The target is a family 9 glycosyl transferase from Cyanophyceae, possibly a single domain of it: MQIDWQEVKRLLVVVVGDPAVMPALHRLKILAHAKITLLATQHLADTAGLCAIFCTTNWVNVSKETGLVKKLCNLRFNAAIIFTAQSESPYPLAYLCYLAGIPIRVGQSKEFGGSVLSHWIKPPLEDLPKIDPHLYLLDAVNFPFTVIPDL

The starting design is a 93-residue minibinder: VDDDDEDDAGINYDDPEDLEIIEEIFEYMDDGSPRVRELIARLRAARRAGDAGEARAVIKALRAELGMSLRTLREMVVVKRLYRRLKREERGQ

Backbone model:
Amino acid sequence: MQIDWQEVKRLLVVVVGDPAVMPALHRLKILAHAKITLLATQHLADTAGLCAIFCTTNWVNVSKETGLVKKLCNLRFNAAIIFTAQSESPYPLAYLCYLAGIPIRVGQSKEFGGSVLSHWIKPPLEDLPKIDPHLYLLDAVNFPFTVIPDL
Amino acid sequence: VDDDDEDDAGINYDDPEDLEIIEEIFEYMDDGSPRVRELIARLRAARRAGDAGEARAVIKALRAELGMSLRTLREMVVVKRLYRRLKREERGQ
Repeated sequence: MQIDWQEVKRLLVVVVGDPAVMPALHRLKILAHAKITLLATQHLADTAGLCAIFCTTNWVNVSKETGLVKKLCNLRFNAAIIFTAQSESPYPLAYLCYLAGIPIRVGQSKEFGGSVLSHWIKPPLEDLPKIDPHLYLLDAVNFPFTVIPDL
Repeated sequence: VDDDDEDDAGINYDDPEDLEIIEEIFEYMDDGSPRVRELIARLRAARRAGDAGEARAVIKALRAELGMSLRTLREMVVVKRLYRRLKREERGQ
């Protein structure tokens, strides 16, 4: 099922444990008409002008509070893109997005996760060459590419 | 020791609410195979019978069939508990 990115008005971008996401974050800026909110499990030095930032240092803090779930529900995101470090699963945060009512949930995993991801992408081959897995994910869901972001 | 089923402090197999959450998670993770659907039915039966030992064994089998780590399952249970708490708080408002 293809995603109509031009109809996405509020995009949640989730980053789990991987600071090497910046090329993908810069590409996301081409959705100039969308409000992009970042949820990250670690500090990112350059958010590239993304709107609101939720930052959590670990799951333990999230597990003790309902505030994050309430914020996600209240913000009414159209889509979420979940970027994960090699050793992390997208499914706990994808499930959070599902419960928050976010209809489009994009992520990469070697394991199938049923309906928890609306768009499940197999990661690129692990051996070689060094493919940026986050740009690969965006390519796999036909994220826009050709528009110059700052014009 | 690499047997993470024996050290799962995040799941209470005697708690019907935890088993309901896990049953729901596996229903969403269901790959459509008859084996997974049979195991979900066994989990439901174990939950209704209060049979924590059977529930634990079935959950281990479901994780193996779906390739799901114990950490992933535990974290999803935490997420659903948070969601259920939010829903209870909203009804109290």

The site combines a largely hydrophobic helical surface of the target, including V69, Y91, P92, Y95, L96, Y98 and L99, with loops carrying E88, S89 and E111 to V116. The binder meets it mainly through helices 1 and 4. All structures and effects on binding described here come from computation, not experiment. Each variant is compared with the baseline, the best design up to that point.

I25T, in binder helix 1, ranks lower than the starting design. Isoleucine packs against target Y95, whereas threonine forms a hydrogen bond to it. The polar contact apparently does not make up for the lost hydrophobic surface.

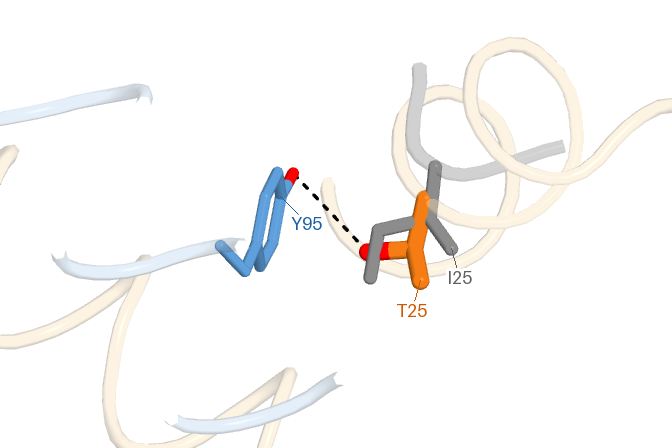
I25T beside target Y95, with the old side chain in gray, the new one in orange and target residues in blue. These views use one predicted model apiece and draw its polar contacts as dashes; the text goes by what most predictions agree on, which may be fewer bonds.

With D31S, in a binder loop, predicted binding is unchanged. Both side chains rest against target F112, so the negative charge seems dispensable. Nearby, binder Y28 gains a hydrogen bond to target R105 and rearranges its contacts with S115, while binder M29 loses target Y91. The baseline keeps D31.

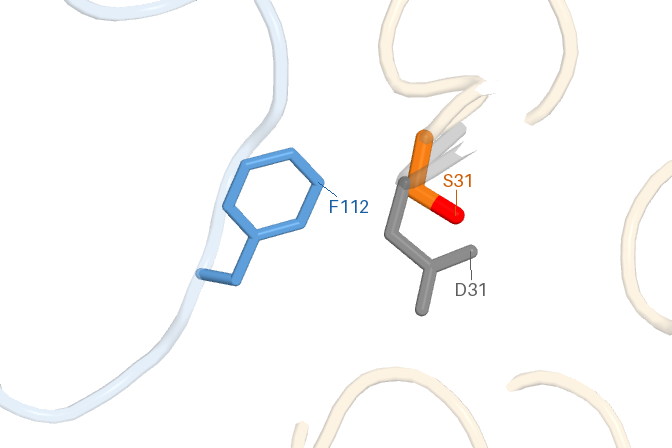
D31S and target F112.

M76Q, in helix 4, is predicted to weaken binding sharply. Methionine lies against target Y91, P92 and Y95, and with glutamine the complex cannot be modelled with confidence. The side chains are similar in length, which suggests that the cost comes from placing a polar amide among these rings.

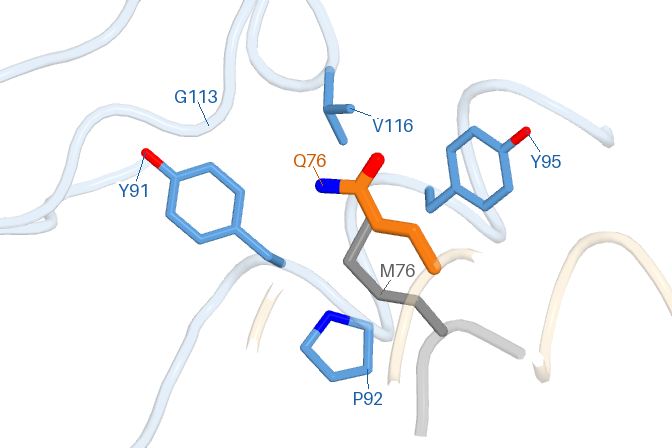
M76Q with target Y91, P92, Y95, G113 and V116.

K80P, a turn further along, also ranks far lower. Lysine packs against target Y95 and L99, presumably through its aliphatic stem, and the proline variant yields no reliable binding arrangement. Proline lacks both that reach and the backbone NH that supports a helix, so lost packing and helix distortion may each contribute.

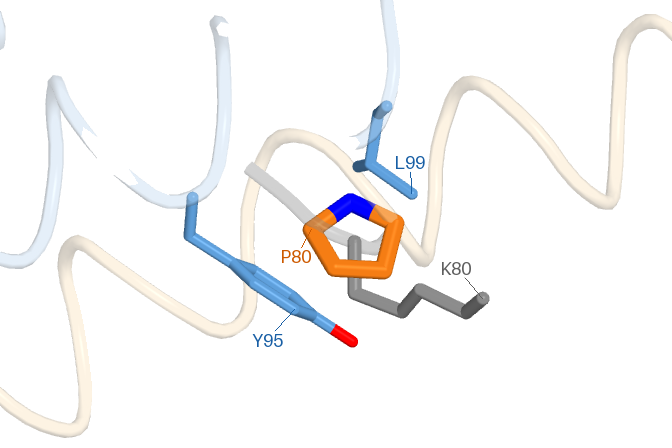
K80P with target Y95 and L99.

Predicted affinity is lower for E75F, in helix 4. Glutamate contacts target W59 and P92, and phenylalanine keeps both while adding L93. The extra contact does not explain the decline, although a bulky, rigid ring may fit poorly here.

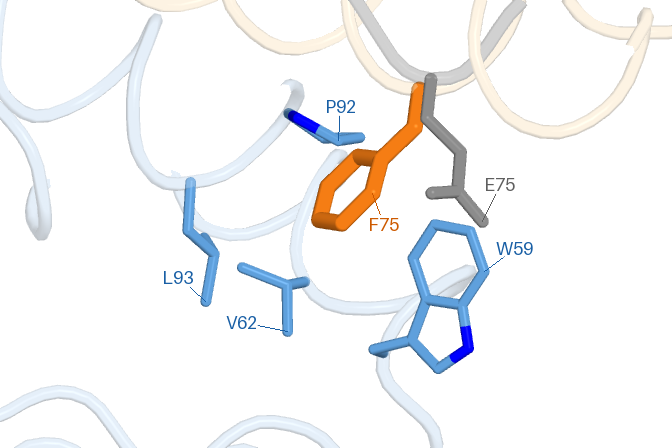
E75F with target W59, V62, P92 and L93.

V79I, also in helix 4, is predicted to strengthen binding. Valine touches target W59, Y95 and L96, whereas isoleucine settles against P92 and L96. Elsewhere, binder R85 loses its contact with target T66. The added carbon may fill the hydrophobic space between P92 and L96 more closely. This variant becomes the baseline.

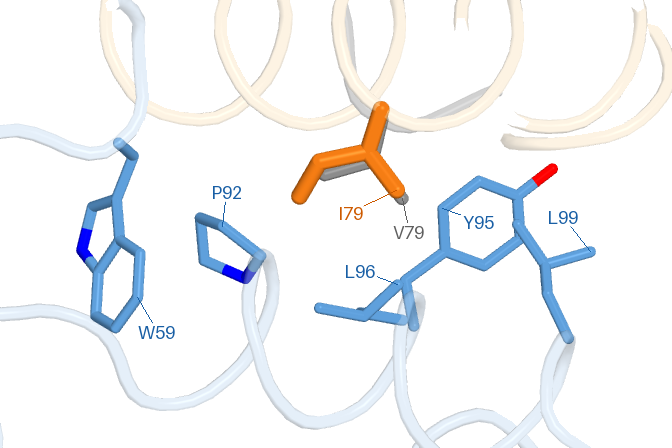
V79I with target W59, P92, Y95, L96 and L99.

L66V, in binder helix 3, ranks lower than the new baseline. Either residue only grazes target E111, but binder M29 loses its packing against target V116. The effect is probably indirect: valine is shorter and less suited to a helix, and may alter how the binder supports its contact surface.

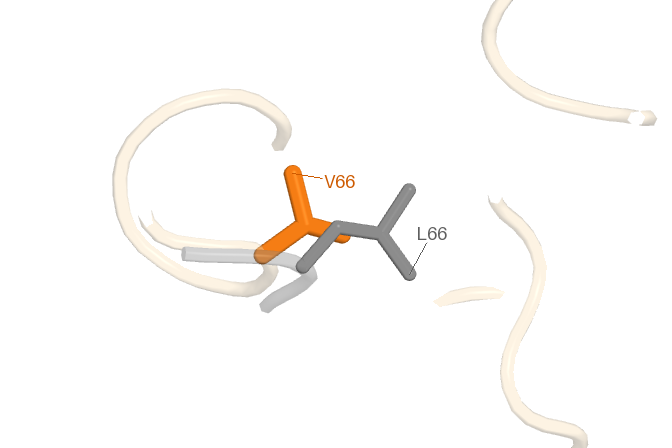
L66V, with no target residue near enough to be drawn.

With I25M, predicted binding is greatly reduced. Methionine packs against target Y95 just as isoleucine does, so the contacts do not account for the large loss. Together with the threonine result, it suggests that this position needs a compact, branched shape as well as hydrophobicity.

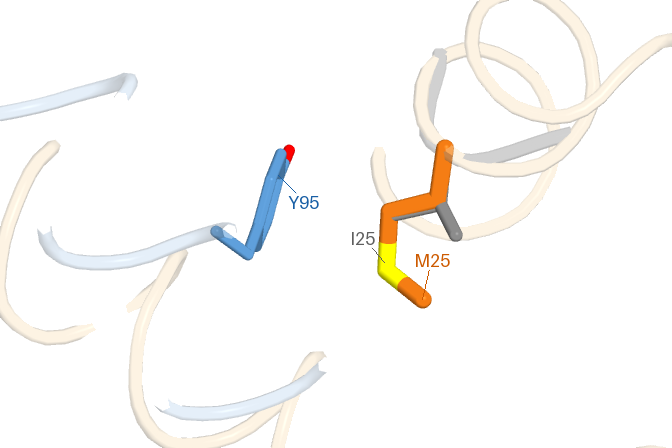
I25M and target Y95.

Y83R, in helix 4, is predicted to weaken binding. Tyrosine packs against target L99, and arginine retains that contact while adding a hydrogen bond to the L99 backbone. An aromatic ring may cover this nonpolar patch better than a flexible, charged chain that is costly to strip of water.

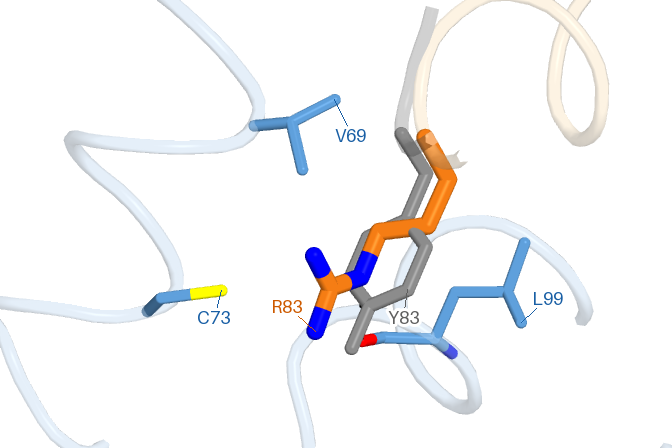
Y83R with target V69, C73 and L99.

R71N, near the start of helix 4, lowers predicted affinity. Arginine forms a salt bridge with target E88, while the shorter, neutral asparagine makes no lasting contact with the target. Packing also shifts elsewhere: binder L82 gains target V69, binder Y83 gains C73, and binder M76 loses Y91.

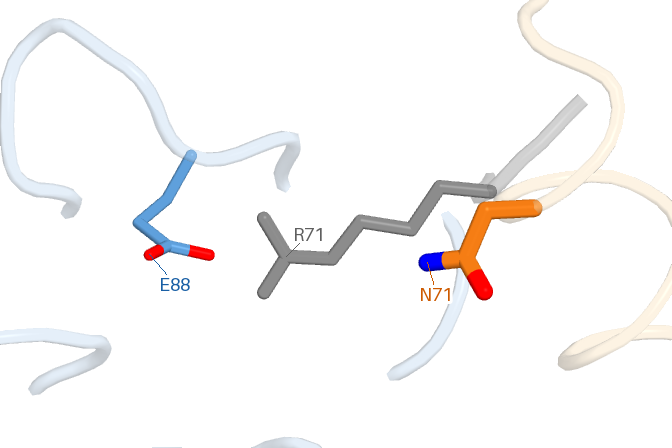
R71N and target E88.

R71V likewise ranks lower. Valine gives up the salt bridge to target E88 and finds no stable partner. Since a polar and a nonpolar replacement both lose ground, the reach and positive charge of arginine are probably what matter.

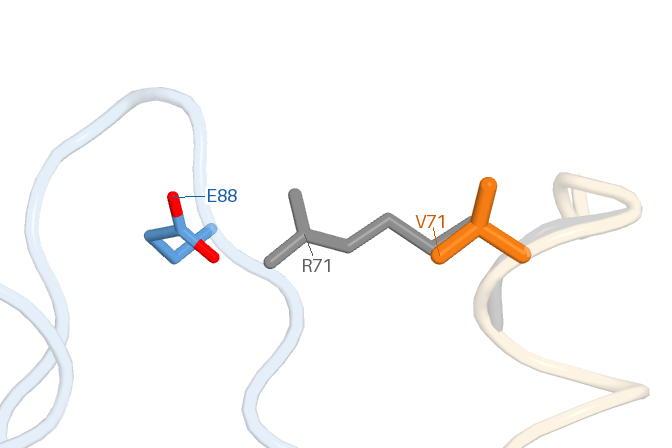
R71V and target E88.

E75M leaves predicted binding about the same. Methionine keeps the contact with target P92 but not the one with W59. Neither the acid group nor the W59 contact appears essential, and a flexible, unbranched chain seems to be accommodated better than phenylalanine. The baseline retains E75.

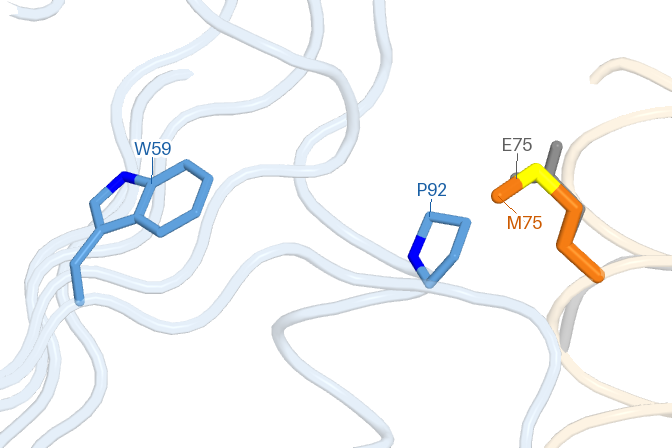
E75M with target W59 and P92.

For T72A, in helix 4, predicted binding is reduced. Threonine packs against target S89 and P92, whereas alanine reaches only P92. The smaller side chain probably leaves a gap where the target's loop meets its helix.

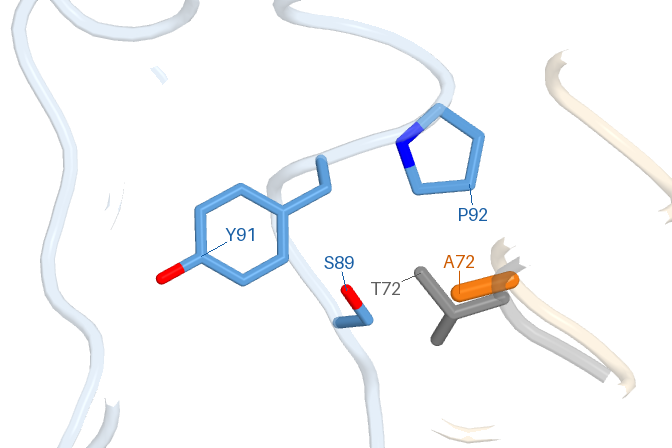
T72A with target S89, Y91 and P92.

Predicted binding is improved by Y28L, in helix 1. Tyrosine packs against target Y98 and hydrogen-bonds to it. Leucine gives up that bond but packs against target Y95, Y98, S115 and V116, and the backbone-to-backbone hydrogen bond with S115 persists. The branched aliphatic chain appears to nest better between the target's tyrosines and the adjoining loop. The substitution joins V79I in the baseline.

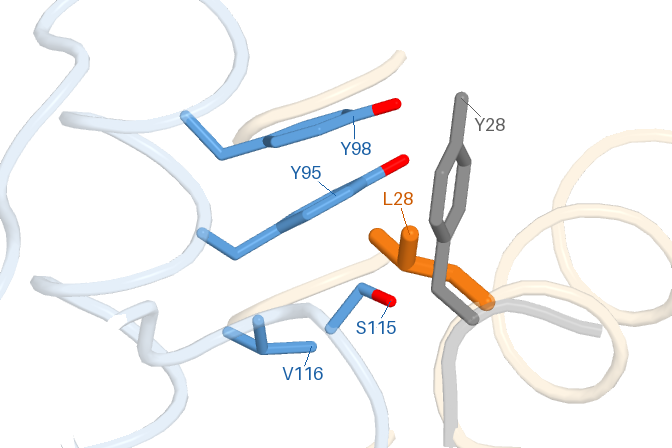
Y28L with target Y95, Y98, S115 and V116.

I25V makes no appreciable difference to predicted affinity. Valine preserves the packing against target Y95 and, like isoleucine, is nonpolar and branched at the β-carbon. Threonine has the branching without the nonpolar character and methionine the reverse, so both properties seem to count. I25 stays in place.

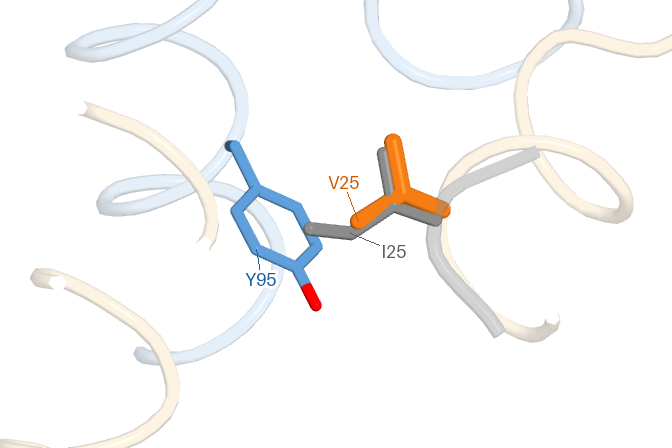
I25V and target Y95.

L86Y, toward the end of helix 4, ranks level with the baseline. Leucine contacts target V69 and K70, and tyrosine extends this to T66 and C73. The wider coverage brings no predicted gain, perhaps because it lies at the rim of the interface, and L86 is retained.

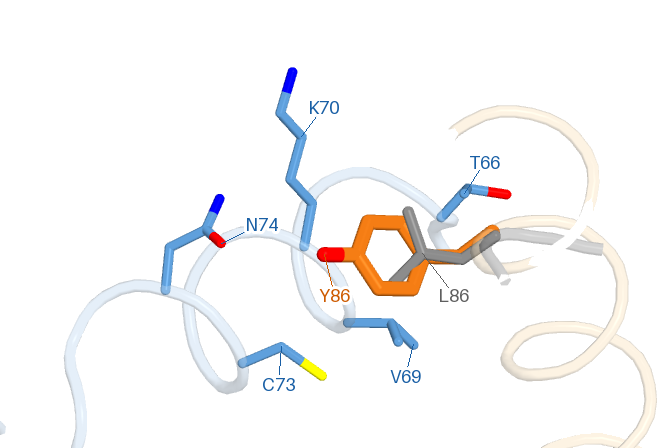
L86Y with target T66, V69, K70, C73 and N74.

The best design carries V79I and Y28L. It ranks far higher than the starting design, and its interface is predicted with confidence.

Its sequence is: VDDDDEDDAGINYDDPEDLEIIEEIFELMDDGSPRVRELIARLRAARRAGDAGEARAVIKALRAELGMSLRTLREMVVIKRLYRRLKREERGQ

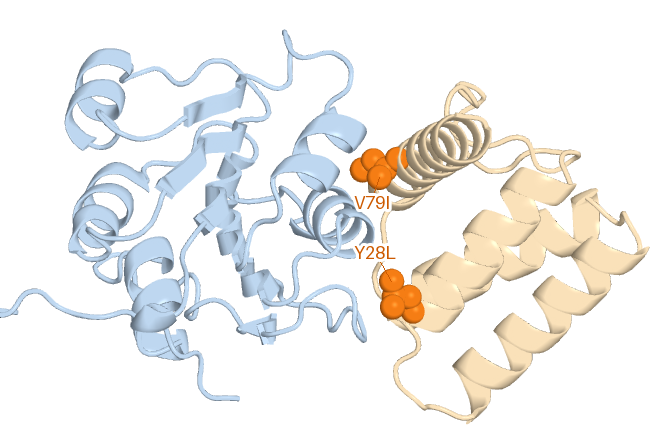
The final complex, with the target in pale blue, the binder in pale orange and the side chains that differ from the start as orange spheres.

For this target, the predictions favor closely fitted nonpolar side chains over the surface around its P92 and Y95. On binder helix 4, these are methionine at 76 and isoleucine at 79, flanked by threonine at 72, lysine at 80 and tyrosine at 83. On helix 1, they are isoleucine or valine at 25 and leucine at 28, whose backbone bonds to target S115. Binder R71 supplies a positive charge for target E88, and binder L66 seems to give support from behind. Binder positions 31, 75 and 86 allow some latitude, accepting serine, methionine and tyrosine respectively.

The predictions disfavor polar replacements at binder positions 25, 76 and 83, even where they add a hydrogen bond. They also argue against methionine at 25, phenylalanine at 75, proline at 80 and shorter side chains at 66, 71 and 72. Fit appears to matter more than the number of target residues touched.